A nanobody against pyridoxal phosphate homeostasis protein

A leucine sits at the end of a helix in pyridoxal phosphate homeostasis protein from Parasitiformes, offering a greasy side chain right beside a charged glutamate. That mixed surface is the target of the nanobody followed here, as each mutant is built from the current lead and compared with it. Nothing has been measured at the bench: all structures and effects on binding come from computational prediction.

Target sequence: MRRIMSEVDIPKALQLVREKIAAASAGLAGPAPRLVAVSKTKPKELVITAYNEGQRHFGENYIQELVEKANSAEILRDCPDIKWHFIGRLQSNKVPKFPKIPNLFMVETLESQKTAHALNNAWAASGRSPLNVLVQVNTSGEEQKNGIEPKDASQLVKFIVGECPSLKFAGLMTIGMAEHNKSGPNPDFMCLAKCKEELCKELGLSASDVELSMGMSADFEEAIRMGSTNVRIGSTIFGHRNYPQKT

Starting nanobody: QVQLQESGGGLVQPGGSLRLSCSASGSIAGMSFLGWYRQALGKQRELVANIMISGRTYYIDSVKGRFTISRDNAKNMVYLQMNSLKPEDTAVYFCNAFKIRGANLNGADDYWGQGTQVTVSS

This is the structural model for those sequences.
């Protein structure tokens, strides 16, 4: 395995992030939120380093990079309990690649019945256990942003639960806007939490059964205080250094 | 465990009205969706309308403004008021109750009635 030097001390960074998560979730009901280490553009050696420090959940934005990392001999050998999250844009023509990903735990970016149907059919053909999915919600209201409108979430959930037996609805996700008003609560987190509240009321669901994936390196502590169950942290763990990619 | 029975179908002239009723043998208060589907001769069953626990409703475009779904949880009844009926509304209408299971959202209980015929003849 090629030796790669990280710009960040990954064991120390993971320890610090885990301490901040524990502190932010102190006094809140339920378990601490899941940490997803976002490894996009990072070589597999850094993934192995984080795995050796107890990290199990990793997030990837680009399907070809995820397929290559998940199938690499080193990851399969050294990270047998790794849990991959796909957190990038879900494109119908790329859906057939998903069953080729060993240890795929969750797709966080489902936003339409069309892509849900395609993903369900591709996954069903693999014979694997149902795939966890999150519905991505457009919390900013910008027309060109990804995610379903909050008002349409209930019908998409009905479709997933009723028509997609190879998928398991697990909750909601937002990326949100990069810029937001600093005087007050994050509006994307408020919107997603309200969307969850209304979804649970509309469909008779328990809040404890519906995850919220929100919060990243700059804002995960606030996201946790606002109800996040899944935080996606990249640069704080792995640094900002770009590594060469094939595609 | 929940049995659904439709009533109120029949023959009606274009422009007329019918009110479909669906009686449930058990509580409908916890059903995530209650709805009406229809199946015309030689066609697949299609959603017409549904109503959520919150009371929020959804209608397909072809019936918006003409049909109204409602629920009476105390009587375990679901209704479909159909106004301004057209020949293309002719179908067997089915009542449906759909409950998302709360334990890890792991599937649903899906209950169907036997159907009631609605015929809109010129």
């Amino acid at each position: 395995m090629r030796r790669i030097m990280s710009e960040v001390d990954i064991p120390k960074a993971l320890q610090l992030v885990r301490e901040k998560i524990a502190a932010a979730s102190a006094g809140l009901a339920g378990p601490a939120p899941r940490l997803v280490a976002v490894s996009k553009t990072k070589p597999k050696e850094l993934v192995i380093t984080a795995y050796n420090e107890g990290q199990r959940h990793f997030g990837e934005n680009y399907i070809q990079e995820l397929v290559e990392k998940a199938n690499s001999a080193e990851i399969l050998r050294d990270c047998p309990d790794i849990k991959w999250h796909f957190i990038g844009r879900l494109q119908s023509n790329k859906v057939p690649k998903f069953p080729k990903i060993p240890n795929l735990f969750m797709v966080e970016t489902l936003e339409s019945q069309k892509t849900a149907h395609a993903l369900n059919n591709a996954w069903a053909a693999s014979g694997r256990s149902p795939l966890n999915v999150l519905v991505q919600v457009n919390t900013s209201g910008e027309e060109q942003k990804n995610g379903i409108e909050p008002k349409d979430a209930s019908q998409l959930v009905k479709f997933i639960v009723g028509e997609c037996p190879s998928l398991k609805f697990a909750g909601l996700m937002t990326i949100g806007m990069a810029e937001h008003n600093k005087s007050g609560p994050n509006p994307d987190f408020m919107c997603l939490a309200k969307c969850k509240e209304e979804l649970c009321k509309e469909l008779g669901l328990s809040a404890s059964d519906v995850e919220l994936s929100m919060g990243m390196s700059a804002d995960f502590e606030e996201a946790i205080r606002m109800g996040s169950t899944n935080v996606r942290i990249g640069s704080t763990i792995f640094g900002h250094r770009n590594y060469p990619q094939k595609t | 465990q929940v049995q659904l029975q439709e009533s109120g179908g029949g023959l009606v002239q274009p422009g007329g009205s019918l009110r479909l009723s669906c009686s449930a043998s058990g509580s409908i208060a916890g059903m995530s969706f209650l709805g009406w589907y229809r199946q015309a001769l030689g066609k697949q069953r299609e959603l017409v309308a549904n109503i959520m626990i919150s009371g929020r409703t959804y209608y397909i475009d072809s019936v918006k403004g003409r049909f109204t779904i409602s629920r009476d949880n105390a009587k375990n009844m679901v209704y479909l008021q159909m106004n301004s009926l057209k020949p293309e509304d002719t179908a067997v209408y089915f009542c449906n109750a759909f409950k998302i299971r709360g334990a890890n959202l792991n599937g649903a209980d899906d209950y169907w009635g036997q159907g009631t015929q609605v015929t809109v003849s010129s």

Residues are numbered sequentially along each chain, without an antibody numbering scheme. The leucine is target Leu203, and the starting nanobody surrounds it with all three binding loops: Ser32 and Phe33 from CDR1, Met52 and Ile53 from CDR2, and Ile100 from CDR3. CDR2 also meets the neighboring target Glu202, while CDR3 covers target Val161, Phe169 and Leu205.

The first mutant, p.Asn50His/p.Phe98Met/p.Asn104Trp/p.Leu105Met, is predicted to diminish binding sharply. In the starting design, Asn50 of CDR2 hydrogen bonds to target Gln155. In CDR3, Phe98 rests against target Lys158, Val161 and Gly162, Leu105 meets target Phe169, Leu205 and Asp209, and Asn104 only grazes the surface. The mutant cannot be placed reliably, so its contacts are unknown. Flexible methionines may fill these spaces less well, but any of the mutations could be responsible.

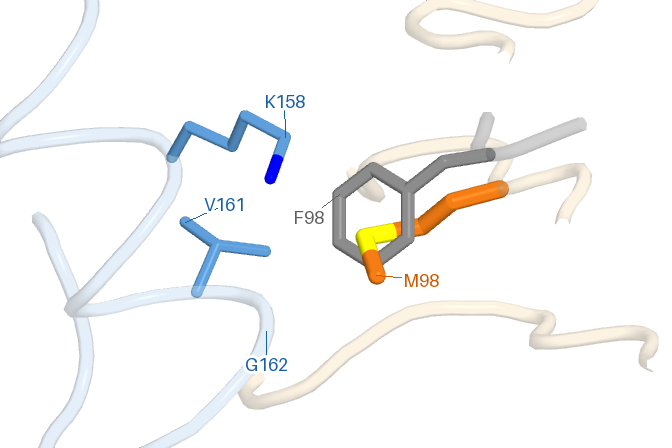
Close-up of p.Phe98Met, with the old side chain in gray, the new one in orange, and target Lys158, Val161 and Gly162 in blue. In every panel, a dashed line is a polar contact in that particular model; some don't hold up in repeat predictions, and the text doesn't count them.

With p.Ser32Asp/p.Arg56Leu, predicted binding is greatly diminished. Binder Ser32 normally hydrogen bonds to the backbone of target Leu203, while Arg56 in CDR2 bonds to the backbone of target Lys151 and forms a salt bridge with Glu202. No dependable complex emerges for the mutant. Leucine cannot replace arginine's polar interactions, and aspartate may be unwelcome so close to the target's glutamate.

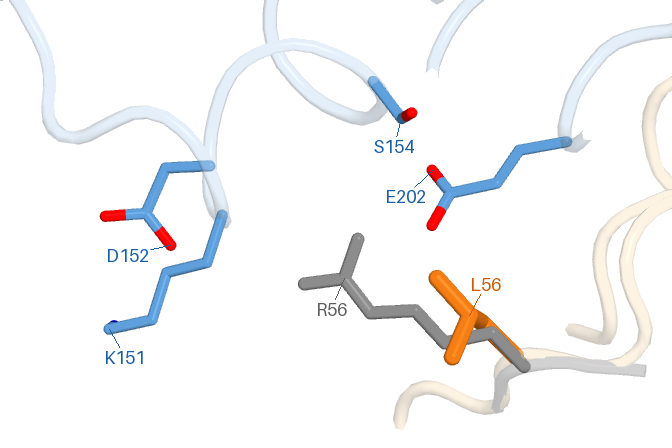
The p.Arg56Leu mutation, overlaid on the earlier pose, with target Lys151, Asp152, Ser154 and Glu202.

Combining p.Ser32Ile/p.Phe33Trp/p.Met52Asn/p.Arg56Asn is predicted to diminish binding severely. This rebuilds much of the nanobody's cradle for target Leu203, in which Phe33 also touches target Lys158 and Met52 touches target Glu202. The model no longer settles on an arrangement. Added bulk in CDR1 and a polar amide in place of methionine plausibly spoil the fit, and the Arg56 salt bridge is given up too.

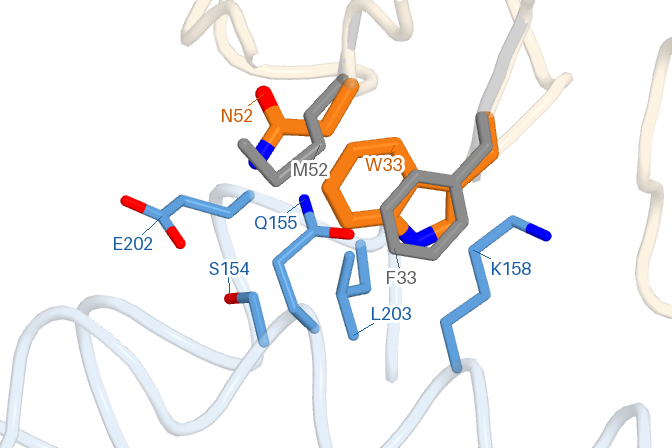
Overlay of p.Phe33Trp/p.Met52Asn on the earlier pose, near target Lys158, Glu202 and Leu203.

The pair p.Phe33Lys/p.Ile53Thr is predicted to diminish binding by a wide margin. Both original side chains lie against target Leu203, and Ile53 also makes a backbone-to-backbone hydrogen bond with target Glu202. Threonine could in principle keep that bond, so lost hydrophobic cover, or a new positive charge beside target Lys158, seems the likelier cause. The mutant yields no trustworthy structure to confirm either.

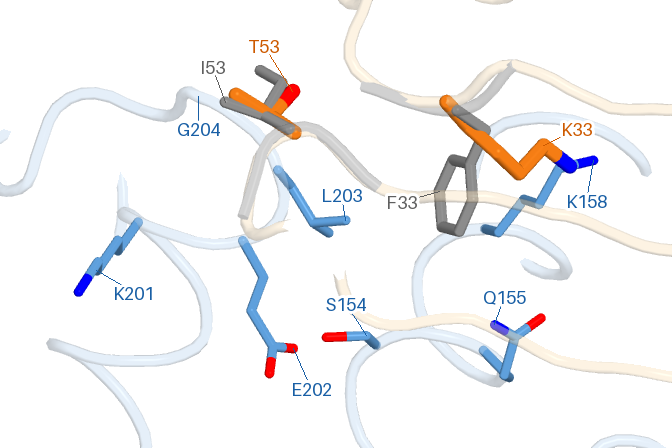
The p.Phe33Lys/p.Ile53Thr pair on the earlier pose, with target Lys158, Glu202, Leu203 and their neighbors.

For p.Ser32Pro/p.Phe33His, the prediction is steeply diminished binding. The CDR1 contacts with target Leu203 and Lys158 give way to an uncertain placement. Proline has no hydroxyl and constrains the loop, while histidine is smaller and more polar than phenylalanine, so either might loosen the hold on the leucine. The starting design remains the current lead.

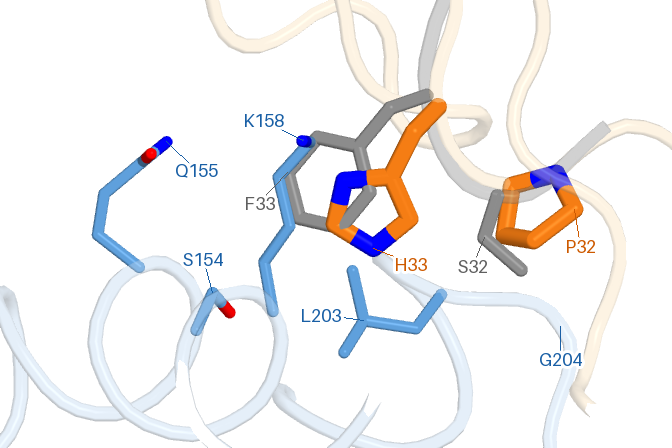
The p.Ser32Pro/p.Phe33His pair superimposed on the earlier pose, beside target Lys158, Leu203 and Gly204.

The mutant p.Ser54Lys/p.Asn106Thr is predicted to boost binding greatly. In CDR2, Ser54 simply rests on target Glu202, whereas Lys54 lies along both target Lys201 and Glu202 and hydrogen bonds to the glutamate through its own backbone. Binder Ile53 gains contact with Glu202 as well, and Arg56 moves its salt bridge to target Glu198. In CDR3, Thr106 meets target Lys168, where asparagine had no consistent partner. A long, positive side chain plausibly suits this acidic stretch of helix, though the gain cannot be assigned to one mutation. Both are carried forward in the current lead.

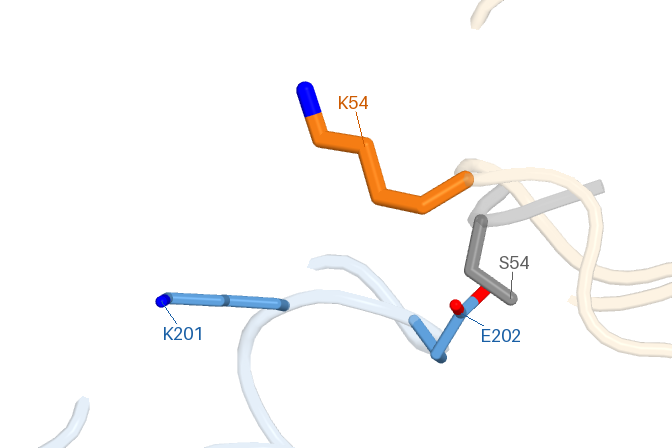
Close-up of p.Ser54Lys with target Lys201 and Glu202.

On that background, p.Ser32Tyr/p.Met52Tyr/p.Gly102Lys/p.Leu105Phe is predicted to diminish binding heavily. In the current lead, Ser32 and Met52 flank target Leu203, Leu105 fits against target Phe169 and Leu205, and Gly102 of CDR3 just brushes target Asp209. The mutant has no reliable bound position. Its new aromatic rings may be too large for spaces that smaller residues already fill.

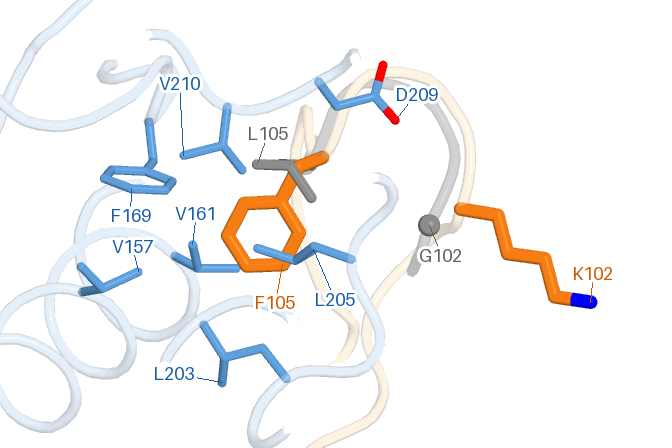
The p.Gly102Lys/p.Leu105Phe mutations among target residues including Phe169, Leu205 and Asp209.

Introducing p.Ser32Asp/p.Phe33Tyr/p.Met52Phe/p.Arg56Thr leaves predicted binding much diminished. In the current lead, Phe33 and Met52 share target Ser154 and Leu203, with Ser32 bonded to the leucine's backbone and Arg56 paired with target Glu198. What replaces these contacts is unresolved. Extra charge and bulk around the leucine offer one explanation, but their effect cannot be separated here from that of removing arginine.

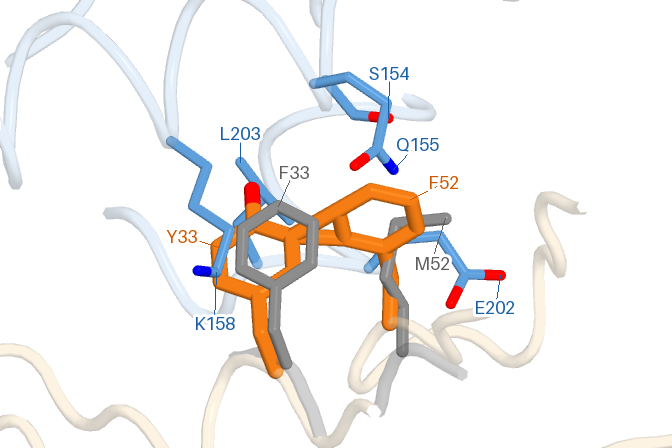
Overlay of p.Phe33Tyr/p.Met52Phe on the earlier pose, with target Ser154, Lys158, Glu202 and Leu203.

In CDR3, p.Asn96Asp/p.Ile100Glu is predicted to diminish binding drastically. Asn96 only skims target Lys158, but Ile100 nestles among target Val161, Leu203 and Leu205. Burying a carboxylate in such an oily patch means stripping away its water with little in return. That makes Glu100 the stronger suspect, although it is not tested alone and the model finds no convincing complex.

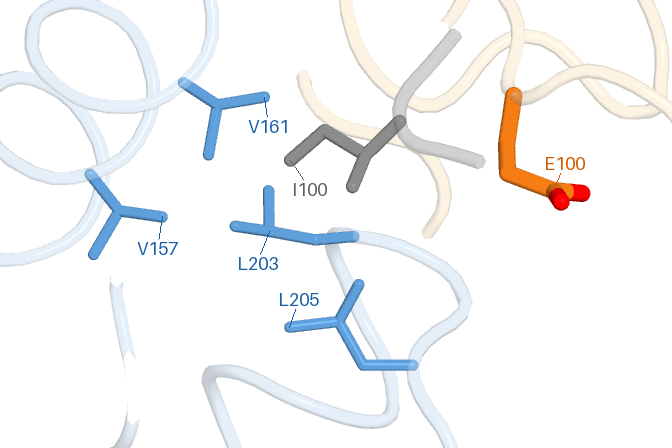
The p.Ile100Glu mutation on the earlier pose, facing target Val157, Val161, Leu203 and Leu205.

With p.Ser32Lys/p.Gly107Glu, binding is predicted to diminish sharply. Lysine replaces the small serine that bonds to the backbone of target Leu203, and glutamate replaces a CDR3 glycine in glancing contact with target Val161. The mutant's placement is uncertain, perhaps because each mutation puts a long, charged side chain next to a hydrophobic one.

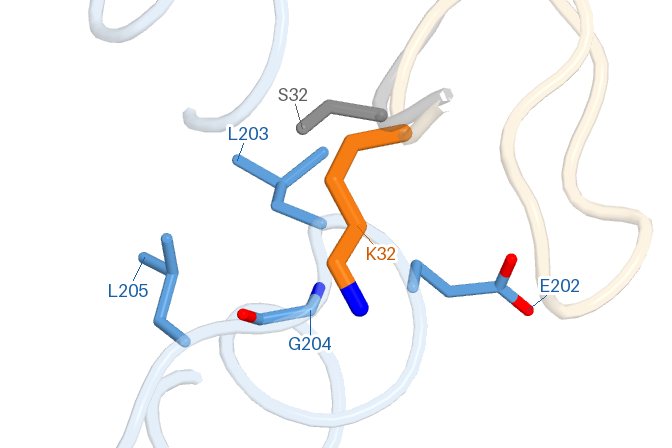
The p.Ser32Lys mutation laid over the earlier pose, alongside target Glu202 through Leu205.

The combination p.Gly30Ser/p.Arg56Thr/p.Gly102Arg/p.Ala103Gly is predicted to boost binding. Thr56 trades arginine's salt bridge with target Glu198 for a hydrogen bond to Glu202. In CDR3, the backbone of Gly103 bonds to target Asp209, where alanine made no lasting contact, possibly because glycine lets the loop bend more freely. Arg102 only brushes the target, and Ser30 in CDR1, like the glycine before it, has no steady partner. No single mutation can take the credit, but threonine is evidently tolerated at position 56, which suggests its companions caused the earlier loss. This mutant becomes the current lead.

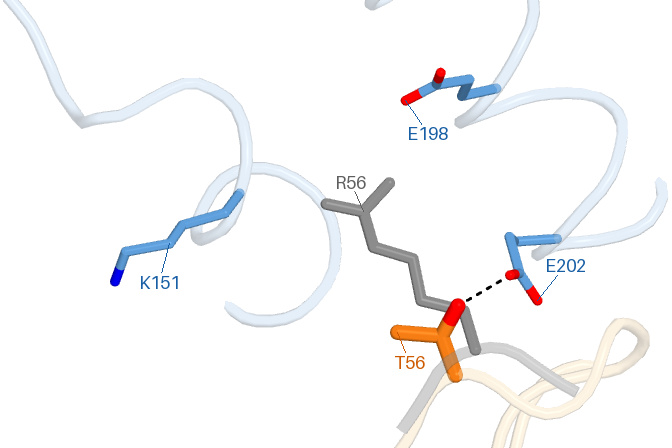
Close-up of p.Arg56Thr with target Lys151, Glu198 and Glu202.

Adding p.Gly55Glu/p.Gly103Ser is predicted to leave binding essentially unchanged. Position 55 in CDR2 hardly reaches target Glu202 as either glycine or glutamate, which may be why the charge is tolerated. Ser103 loses the backbone bond to target Asp209, suggesting that this bond is dispensable. Neither mutation is kept.

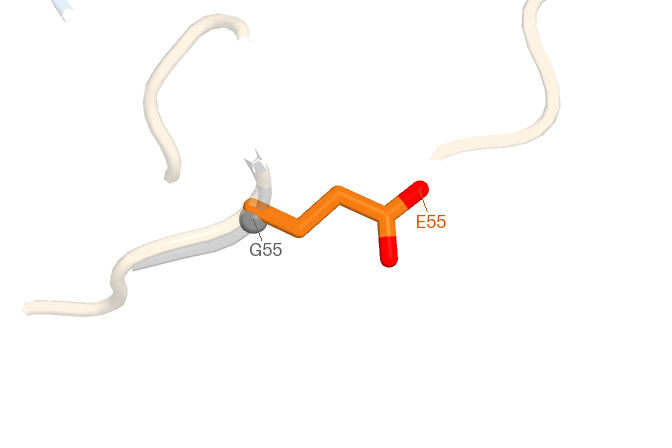
Close-up of p.Gly55Glu, with no target residue near enough to be drawn.

The mutant p.Thr56Ser/p.Phe98Val is predicted to diminish binding severely. In the current lead, Thr56 bonds to target Glu202, and the Phe98 ring spreads across target Lys158, Val161 and Gly162. A glycine leaves a flat spot on a helix that suits an aromatic ring, and valine may be too short to cover it. With no dependable structure for the mutant, however, the serine could be just as responsible.

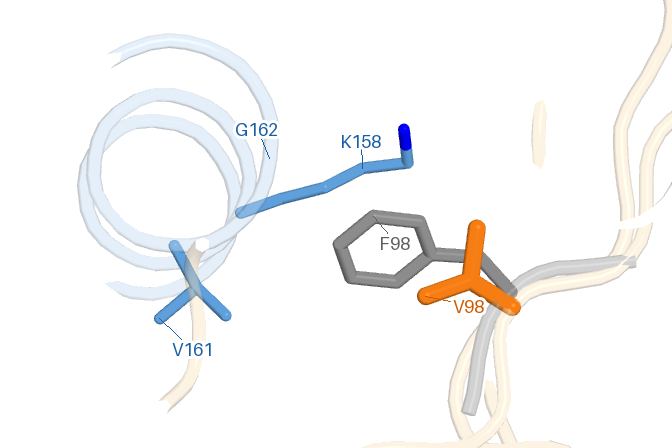
Overlay of p.Phe98Val on the earlier pose, against target Lys158, Val161 and Gly162.

Together, p.Ile53Ser/p.Lys54Asp/p.Arg102Gly/p.Thr106Arg are predicted to diminish binding steeply. In the current lead, Ile53 and Lys54 cover the helix end from target Lys201 to Leu203, Thr106 rests on target Lys168, and Arg102 makes only light contact. The mutant cannot be positioned with any certainty. Serine may leave the leucine less well covered, while aspartate beside target Glu202 and arginine beside target Lys168 could each bring like charges together.

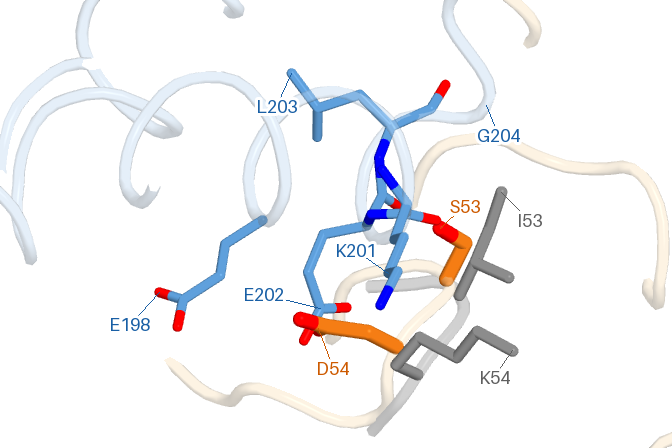
The p.Ile53Ser/p.Lys54Asp pair overlaid on the earlier pose, with target Glu198, Lys201, Glu202, Leu203 and Gly204.

For p.Thr56Ser/p.Gly107Leu, the model predicts greatly diminished binding. Here the new contacts can be read: Ser56 loses the hydrogen bond to target Glu202 and scarcely touches it, while Leu107 grazes target Val161 much as glycine did. Threonine's methyl group may help aim its hydroxyl, or leucine may strain CDR3. The contacts alone do not explain so large a drop.

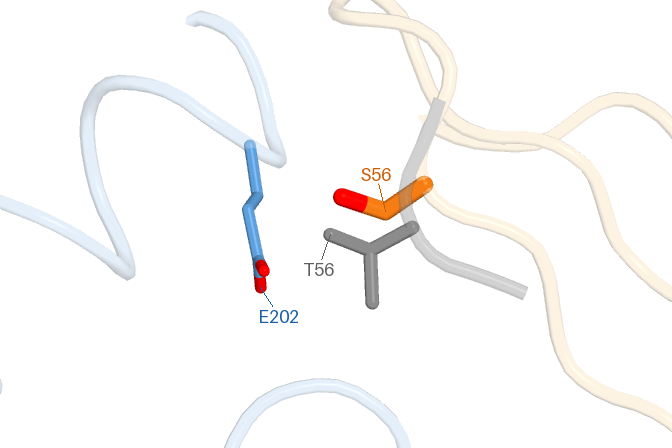
Close-up of p.Thr56Ser with target Glu202.

The best design overall is therefore p.Gly30Ser/p.Ser54Lys/p.Arg56Thr/p.Gly102Arg/p.Ala103Gly/p.Asn106Thr. It is predicted to bind far better than the starting nanobody, with moderate confidence in the modelled interface.

Final sequence: QVQLQESGGGLVQPGGSLRLSCSASGSIASMSFLGWYRQALGKQRELVANIMIKGTTYYIDSVKGRFTISRDNAKNMVYLQMNSLKPEDTAVYFCNAFKIRRGNLTGADDYWGQGTQVTVSS

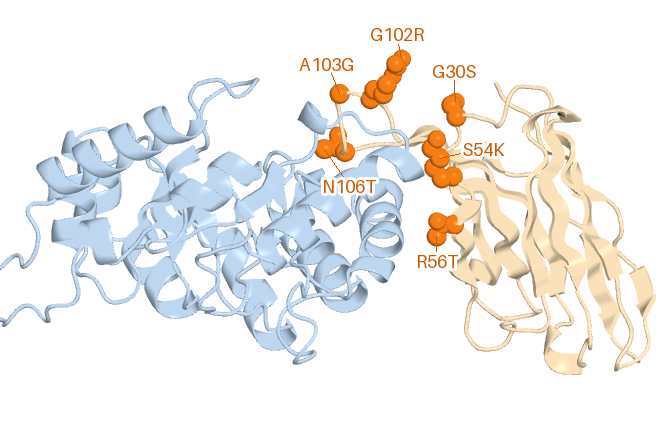
The whole final complex, with the target in pale blue, the nanobody in pale orange, and side chains that differ from the start as orange spheres.

The predictions favor a binder that keeps a close, mostly hydrophobic fit around target Leu203: a small hydrogen-bonding Ser32, an aromatic Phe33, and nonpolar Met52, Ile53 and Ile100. Binder Phe98 and Leu105 extend that cover to target Val161 and Phe169, while Asn50 and the framework's Tyr37 hydrogen bond to target Gln155 and Lys158, respectively. Around the rim, the favored combination has a long Lys54 and a hydroxyl-bearing Thr56 at target Glu202, with a compact Thr106 against target Lys168.

They disfavor added charge or bulk around the leucine, polar replacements for its hydrophobic partners, loss of the ring at binder position 98, serine at 56, and large side chains in place of Gly107. Because the mutations always come in groups, these are patterns rather than verdicts on single residues. Taken together, they favor preserving the hydrophobic center and seeking new contacts at its polar edge.